# A nanobody against 3-oxoacyl-[acyl-carrier protein] reductase

The target is 3-oxoacyl-[acyl-carrier protein] reductase from Actinomycetes: MTSLRRDPMPLRGRTALVTGGGRRGGIGHATACRLASYGASVVVHHFAPHDATQDWGADDVEAAVDDVRGHLVAEGAVVAGLHADLADPAEPQRVVQAARRIVGPLDLLVANQALSGSDGPLGDLADELDRHWAVDARASILLAQAWANAHDDARPGGAIVLLTSGQERGPMPGEVAYAAAKAAVAGITPTSSPTAGSGSTR

The starting nanobody, numbered sequentially along its chain: DVQLVESGGGLVQPGGSLRLSCAASESKLFLYDIAWYRQGPGEQRELVAVIYTLDSAKYADSVKGRFTISRDNAKNMVYLLMSNLRPEDTAVYYCNRSRNAPWGQGTQVTVSS

In silico complex, binder last:
């Protein structure tokens, strides 16, 4: 029986992009916090209208990114935010490239963005459906493509974690974040090639 | 942690222009979204403009079309160009990376005849 090995920073020196991480209490935010606490550098993508007259009472995205930064533990690790509307088909590649300029080669992609429903009247249902598909599905595919095209296969490890929108009664955000972080650690283990989705077997 | 220092305030007549500067103490300004806030006498601090890490910007309705936020990462500077100034723009102006980060001393802008 191997003893439980508890590396406090299993992702030291590693880099991640987490999309849809700008809402405290959300799965993306919780995942970003966990990855930072494991020693990774984390780029947090977010998109929400930012009203210059609004402040801290409306889940300020700036405070959410700072909260992730407060979870950093490894020397030299950084957290940065990226604001982008992933409904625009050019933005997934731009976001991956910007994240690479901030933290270098990306080891991990956690695609978590989704529209959380409609804020408008049902009079434009077709446009709302198109926007939901563009954010919930197409952007994840384009993010994965951009990550894979830029990924150096010689760099050890790498993982994509796609967080599906599920039942509202699915796992609590902390449990999903824990599972995503474990999948990321497994994908970073140096004995494997990069994989789509969760990390590969060892 | 980045420290930010505001400068460039002053007294200006209505319709005039000023450019405020926000200087970073470190070379990693590109890691942060940076915002300008202002606080008038007896008022709460309000957000004026934000520049994001991809250099898109957003403005309060009260300043849209008159103010321009910009960034020069090579110089570690963020700027607020204020045009067509009005008496109601009189305030102490601050730049910061988030509301939870320490605030600087700010720079006073006074718009008066």
């Amino acid at each position: 029986m191997t003893s439980l090995r508890r590396d406090p920073m299993p992702l030291r020196g590693r880099t991640a992009l987490v999309t849809g991480g700008g809402r405290r209490g959300g799965i993306g935010h919780a995942t970003a916090c966990r990855l930072a606490s494991y020693g990774a550098s984390v780029v947090v993508h977010h998109f929400a209208p930012h009203d210059a007259t609004q402040d801290w009472g409306a889940d300020d995205v700036e405070a959410a990114v700072d909260d992730v930064r407060g979870h950093l533990v490894a020397e030299g690790a950084v957290v940065a935010g990226l604001h982008a509307d992933l409904a625009d088909p050019a933005e997934p590649q731009r976001v991956v490239q910007a994240a690479r300029r901030i933290v270098g080669p990306l080891d991990l992609l956690v695609a978590n963005q989704a529209l959380s429903g409609s804020d408008g009247p049902l009079g434009d249902l077709a446009d709302e459906l198109d926007r939901h598909w563009a954010v919930d599905a197409r952007a994840s595919i384009l993010l994965a493509q951009a990550w894979a095209n830029a990924h150096d296969d010689a760099r050890p490890g790498g993982a994509i974690v796609l967080l599906t929108s599920g039942q509202e009664r699915g796992p609590m955000p902390g449990e999903v974040a824990y599972a995503a972080a474990k999948a990321a650690v497994a994908g970073i283990t140096p004995t494997s090639s990069p994989t789509a989705g969760s990390g590969s077997t060892r | 942690d980045v420290q930010l220092v505001e400068s460039g305030g002053g007294l200006v007549q209505p319709g005039g222009s000023l450019r405020l500067s926000c200087a970073a103490s470190e070379s990693k300004l590109f890691l942060y979204d940076i915002a300008w806030y202002r606080q008038g006498p007896g008022e709460q601090r309000e957000l004026v403009a934000v520049i994001y890490t991809l250099d898109s910007a957003k403005y309060a309705d009260s300043v849209k079309g008159r103010f321009t936020i910009s960034r020069d990462n090579a110089k570690n500077m963020v700027y607020l160009l204020m045009s067509n100034l009005r008496p109601e723009d009189t305030a102490v102006y601050y730049c910061n990376r988030s509301r939870n980060a320490p605030w600087g001393q700010g720079t006073q802008v006074t718009v008066s005849s």

All structures and binding effects described here were predicted by computer, and none was measured in a laboratory.

## The binder's three CDR loops

The first trial made the mutations F30Y/Y32L in CDR1, and the variant was predicted to bind the target worse than the starting design. One mutation added a hydroxyl to an aromatic ring, and the other replaced a ring with a branched aliphatic side chain. Neither the starting design nor the variant could be placed reliably on the target, so there were no contacts to explain the loss. The starting design remained the running best.

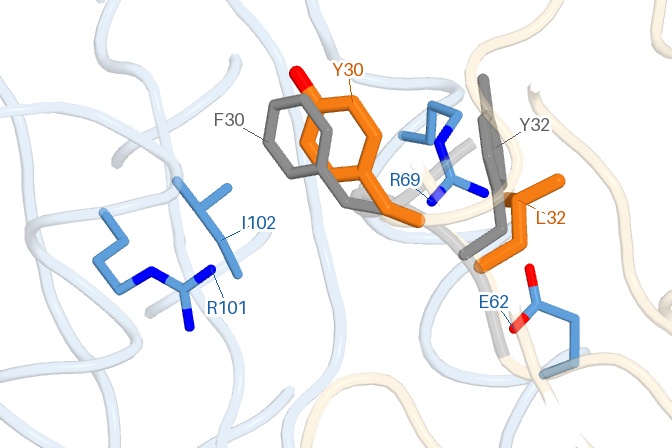
F30Y/Y32L is shown with target E62, R69, R101 and I102, with old side chains in gray, new ones in orange and target residues in blue. Only one of the repeated predictions is pictured each time, with dashes for its possible hydrogen bonds; some don't hold up in repeat predictions, and the text doesn't count them.

The next trial, L54M in CDR2, seemed neutral for predicted binding. Methionine is about as large as leucine and also hydrophobic, but it is unbranched and more flexible. The binder's position stayed uncertain with either residue, and the mutation was not kept.

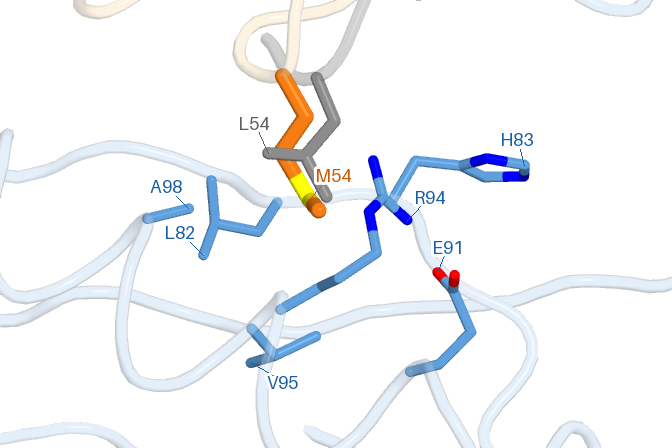
L54M is shown with target L82, H83, E91, R94, V95 and A98.

For L31G/S98T, the computed verdict was unfavorable. L31G removed a hydrophobic side chain from CDR1 and gave the backbone more freedom, while S98T added a methyl group beside a hydroxyl in CDR3. Either could have been responsible, and without a dependable model of the complex the cause stayed open. Both were discarded.

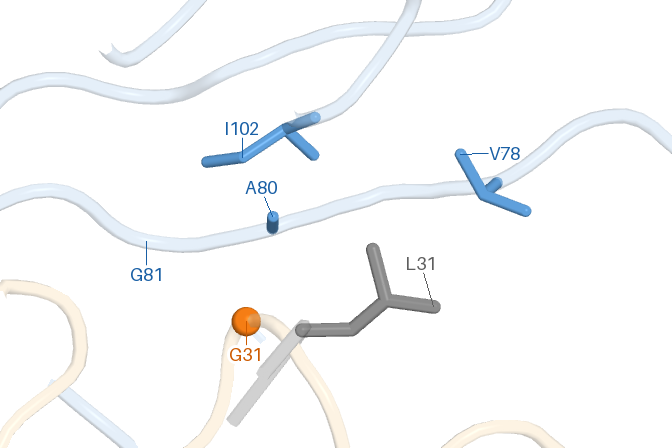
L31G is shown with target V78, A80, G81 and I102.

Swapped into the running best, L54F/K58L impaired predicted binding. This pair put a rigid aromatic ring into CDR2 and exchanged a positive charge for a hydrophobic group. The loop became greasier, yet the binder still found no well-defined place on the target. The starting design stayed in the lead.

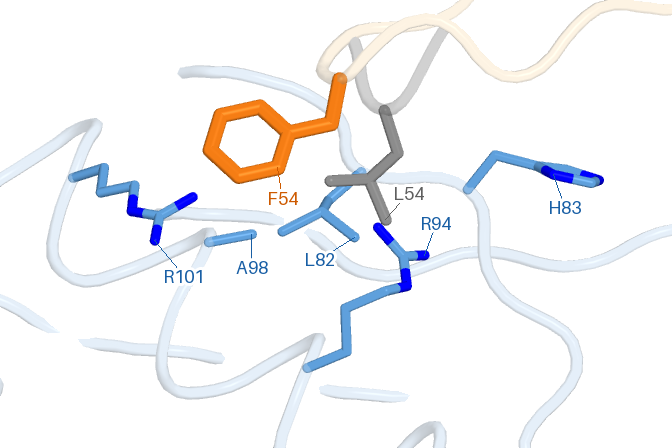
L54F is shown with target L82, H83, R94, A98 and R101.

Introduced into the running best, Y52D produced a gain in predicted binding. With this CDR2 mutation the binder took up a defined position on the target, although the new aspartate only grazed target H83. So light a contact did not explain the gain. Removing the bulky tyrosine may have let the surrounding loops approach the target more closely.

The Y52D variant became the running best, and its model offered contacts to reason from. In CDR1, binder Y32 lay against target R69. In CDR2, T53 formed a hydrogen bond to the backbone of target G81, and L54 rested on target L82. In CDR3, R97 and R99 formed salt bridges with target D66 and D55, respectively.

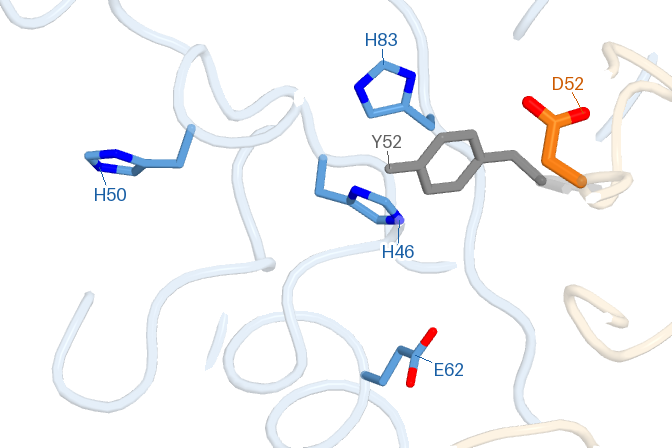
Y52D is shown with target H46, H50, E62 and H83.

## CDR3 and positions in the neighboring loops

Predicted binding by the R99K variant resembled that of the running best. The arginine's salt bridge with target D55 disappeared, and the lysine settled against target G57 and A58 instead. Lysine preserved a long, positive side chain in an acidic stretch of the target, which may be why it was tolerated. That particular salt bridge appeared to be replaceable, but the exchange brought no advantage and R99 stayed.

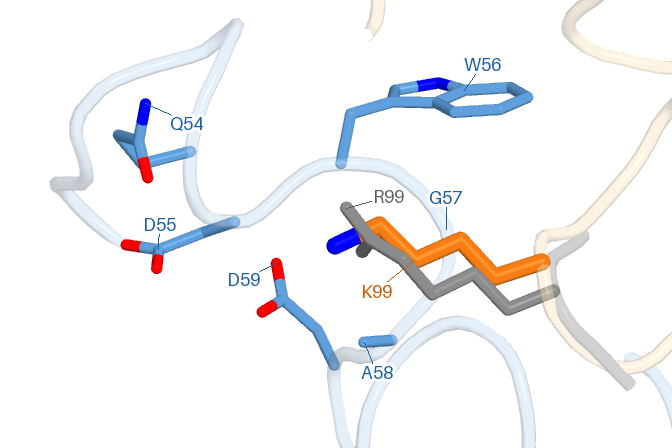
R99K is shown with target Q54, D55, W56, G57, A58 and D59.

The Y32D/R99F variant was predicted to bind far worse. Binder Y32 had leaned on target R69 and R99 had paired with target D55, but after the mutations the binder no longer had a reliable position. An aspartate might look like a natural partner for R69. However, it is much shorter than tyrosine and lacks the flat face that can lie along an arginine. Phenylalanine, meanwhile, offered no charge to the target's acidic loop. Either change could have done the damage, and neither was kept.

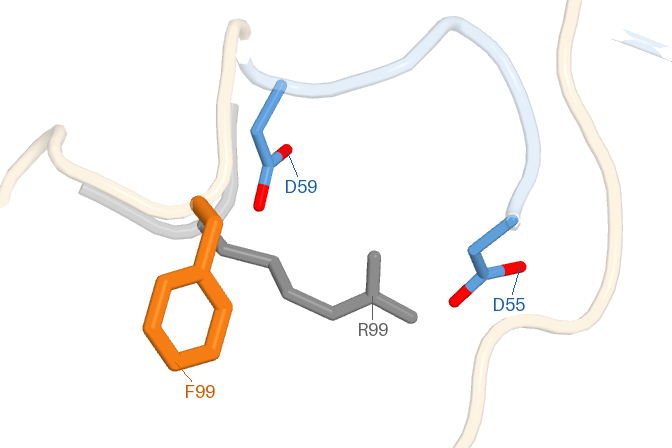
R99F is shown with target D55 and D59, with the variant laid onto the earlier design's pose.

The trial of R97I/R99G seemed to hurt predicted binding badly. Binder R97 had been in a mixed environment, paired with target D66 but close to the like charge of target R69. Isoleucine removed both the attraction and the possible repulsion, and glycine removed the side chain that had reached target D55. The modelled complex lost its definition. Stripping both positive charges from a loop facing acidic residues was a plausible cause, as was the extra flexibility of glycine. The pair was dropped.

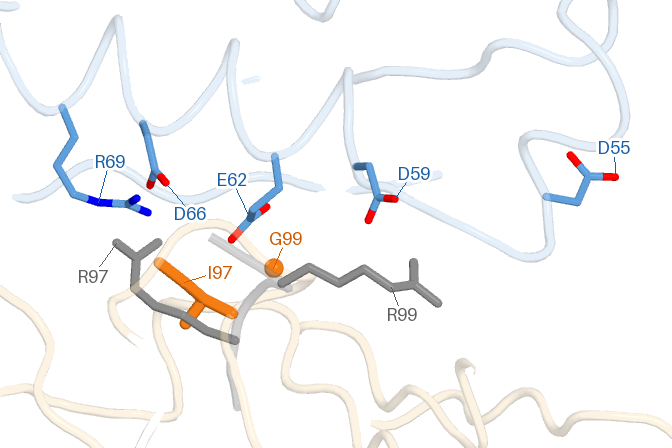
R97I/R99G is shown with target D55, D59, E62, D66 and R69.

For Y32H/R99G, the computed verdict was strongly unfavorable. Histidine kept a ring where Y32 had met target R69, though a smaller and more polar one, and glycine again gave up the salt bridge to target D55. The binder could not be placed with confidence. Because R97 was intact this time, the trial showed that its charge alone could not preserve the modelled interface. The Y52D design remained the running best.

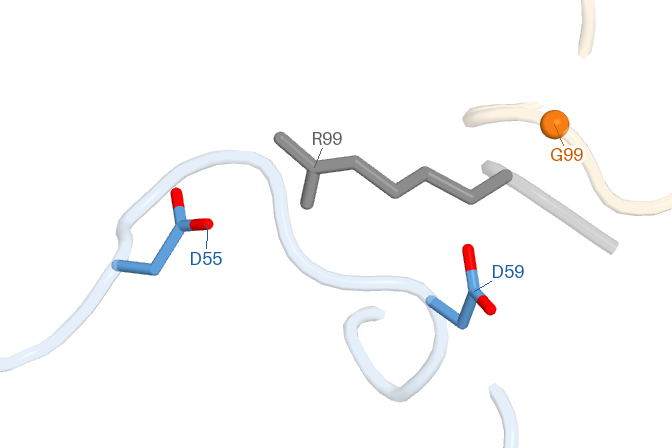
R99G is shown with target D55 and D59.

Swapped into the running best, Y32E/T53D/Y59L severely impaired predicted binding. Binder Y32 had supplied the ring against target R69, and T53 the hydrogen bond to the backbone of target G81. Y59, in CDR2, had made no consistent contact. The variant had no settled position on the target, even though R99 was untouched.

A carboxylate cannot normally donate a hydrogen bond as a threonine hydroxyl can, and it is costly to bury, so aspartate may have been a poor fit at position 53. Glutamate at position 32 also lacked the ring. The three effects could not be separated, and all three mutations were discarded.

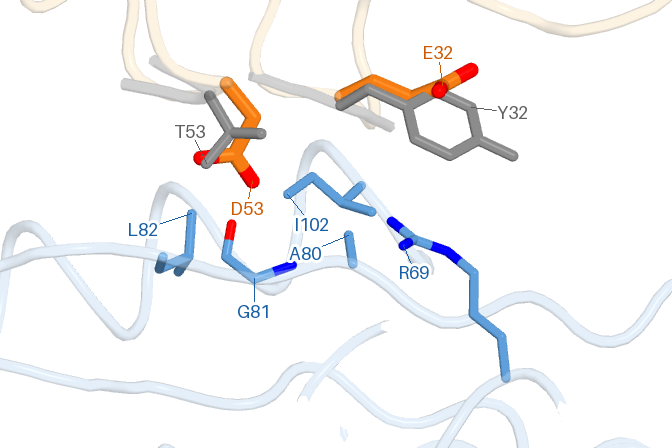
T53D and Y32E are shown with target R69, A80, G81, L82 and I102, with the variant laid onto the earlier design's pose.

Introduced into the running best, T53V/S98F/R99Y produced a large loss in predicted binding. Valine has nearly the shape of threonine but no hydroxyl to offer the backbone of target G81. Binder S98, which had just brushed target E62, became a bulky hydrophobic residue, and R99 lost the charge that had paired with target D55. No trustworthy arrangement of the complex remained. Each mutation made its position less polar, which probably suited these polar partners poorly, and none was carried forward.

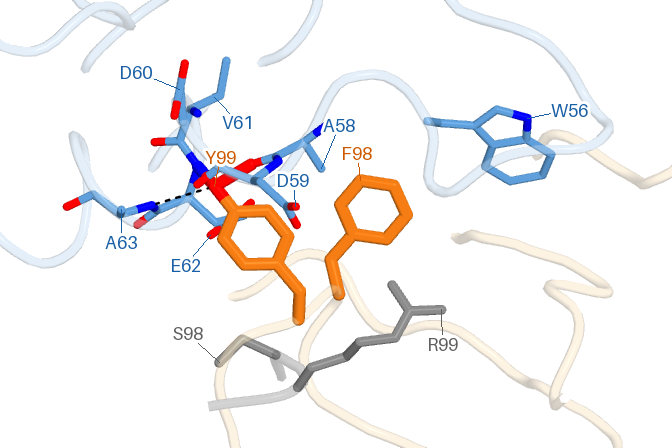
R99Y and S98F are shown with target W56, A58, D59, D60, V61, E62 and A63.

## CDR2 positions 54 and 56

Predicted binding by the L54M/S56D variant far surpassed that of the running best. Binder L54 had touched target L82, whereas methionine kept that contact and also reached R94 and V95 on a neighboring target helix. Binder S56 had lacked a steady partner, whereas aspartate formed a salt bridge with target R94. The two mutations thus met the same arginine in complementary ways, one by packing and the other by charge.

Contacts shifted elsewhere too. Binder S98 gained a hydrogen bond to target E62, and binder D33 was no longer close to that same negative charge. The backbone of binder L31 lost a hydrogen bond to target R69.

It would be tempting to credit S56D alone, since L54M had earlier seemed neutral. That earlier trial, however, lacked Y52D and had no defined interface, so it said little about methionine in this setting. The gain belonged to the pair, and Y52D/L54M/S56D became the running best.

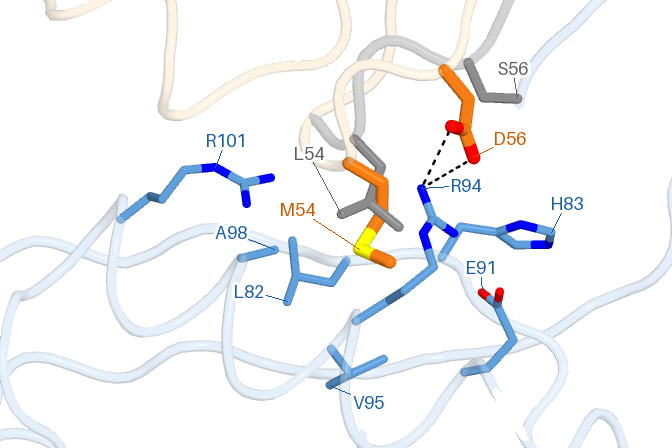
L54M/S56D is shown with target L82, H83, E91, R94, V95, A98 and R101.

## CDR1 positions 30 and 31, with CDR2 and CDR3

The L31M variant was predicted to bind worse. Both leucine and methionine rested against V78 on a target strand, so the contacts alone did not account for the difference. Methionine reached no new partner here, and the compact, branched leucine may have fitted the surface better with less flexibility to lose. L31 was retained.

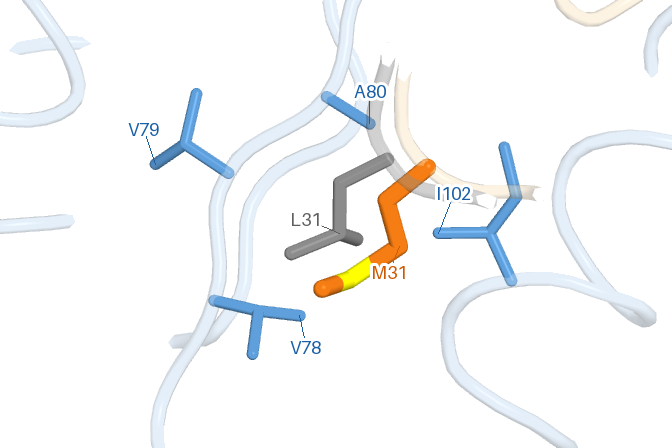
L31M is shown with target V78, V79, A80 and I102.

A trial of F30Y on its own seemed to hurt predicted binding. Either ring lay against target I102, but the tyrosine brought a hydroxyl to this hydrophobic contact without gaining a hydrogen bond to the target. That mismatch may also have contributed to the loss in the first trial. The variant lost the salt bridge between binder R99 and target D55 as well, although R99K had suggested that this bridge was not essential. The running best was unchanged.

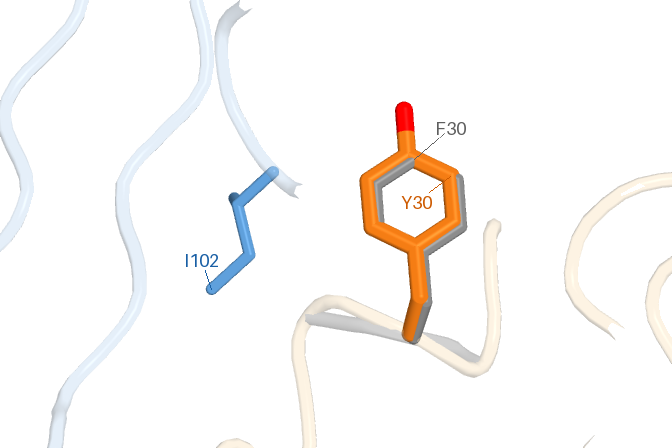
F30Y is shown with target I102.

For F30I/A57T/R97K, the computed verdict was favorable. Isoleucine preserved the contact with target I102 using a smaller, entirely nonpolar side chain. Position 57 in CDR2 had no lasting target contact as either alanine or threonine. Lysine at position 97 had none either, so the binder gave up the salt bridge to target D66 but also escaped the like charge of target R69.

The bridge from binder R99 to target D55 disappeared here too, and R99 paired with target D59 in the resulting model. A better fit at I102 or relief of repulsion near R69 could have explained the gain, but no variant isolated any of the three mutations. All were carried forward.

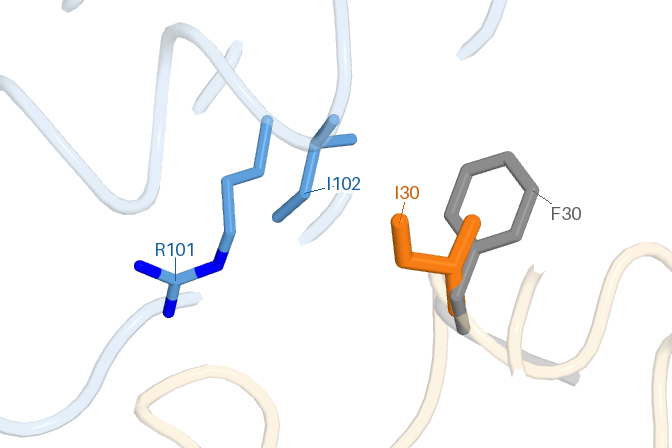
F30I is shown with target R101 and I102.

## The interface as a whole

The best design overall carried F30I/Y52D/L54M/S56D/A57T/R97K. It was predicted to bind far better than the starting nanobody, and its interface was modelled with confidence.

Its sequence: DVQLVESGGGLVQPGGSLRLSCAASESKLILYDIAWYRQGPGEQRELVAVIDTMDDTKYADSVKGRFTISRDNAKNMVYLLMSNLRPEDTAVYYCNKSRNAPWGQGTQVTVSS

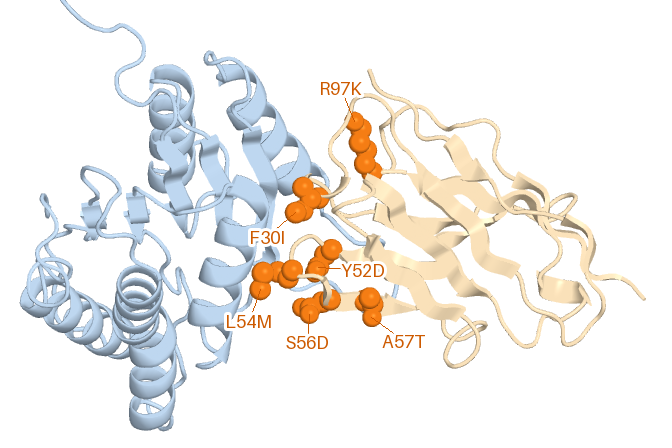
The whole final complex is shown with the target in pale blue, the binder in pale orange and the side chains that differ from the start as orange spheres.

In CDR1, the predictions favored branched hydrophobic residues, with I30 against target I102 and L31 against target V78 and A80. Tyrosine at position 30 and methionine at position 31 each lowered predicted binding. Y32 against target R69 appeared worth keeping, although it was only ever replaced alongside other mutations.

In CDR2, the predictions favored aspartate over tyrosine at position 52 and a design that kept the hydroxyl of T53 by the backbone of target G81. They also favored a flexible hydrophobic residue flanked by a polar group and negative charges. M54 covered target L82, R94 and V95, and its backbone formed a hydrogen bond to R94, while binder D55 and D56 paired with target R101 and R94, respectively. Target W56 was cradled by binder D33, A35, L47 and V50, positions that no trial tested.

In CDR3, the predictions favored a small hydrogen-bonding residue at position 98 for target E62 and a long, positive side chain at position 99 for the acidic stretch around target D55 and D59. Position 97 did not need its salt bridge. The changes to avoid, on these predictions, were combinations that removed the charge at position 99, the tyrosine at position 32 or the hydroxyl at position 53.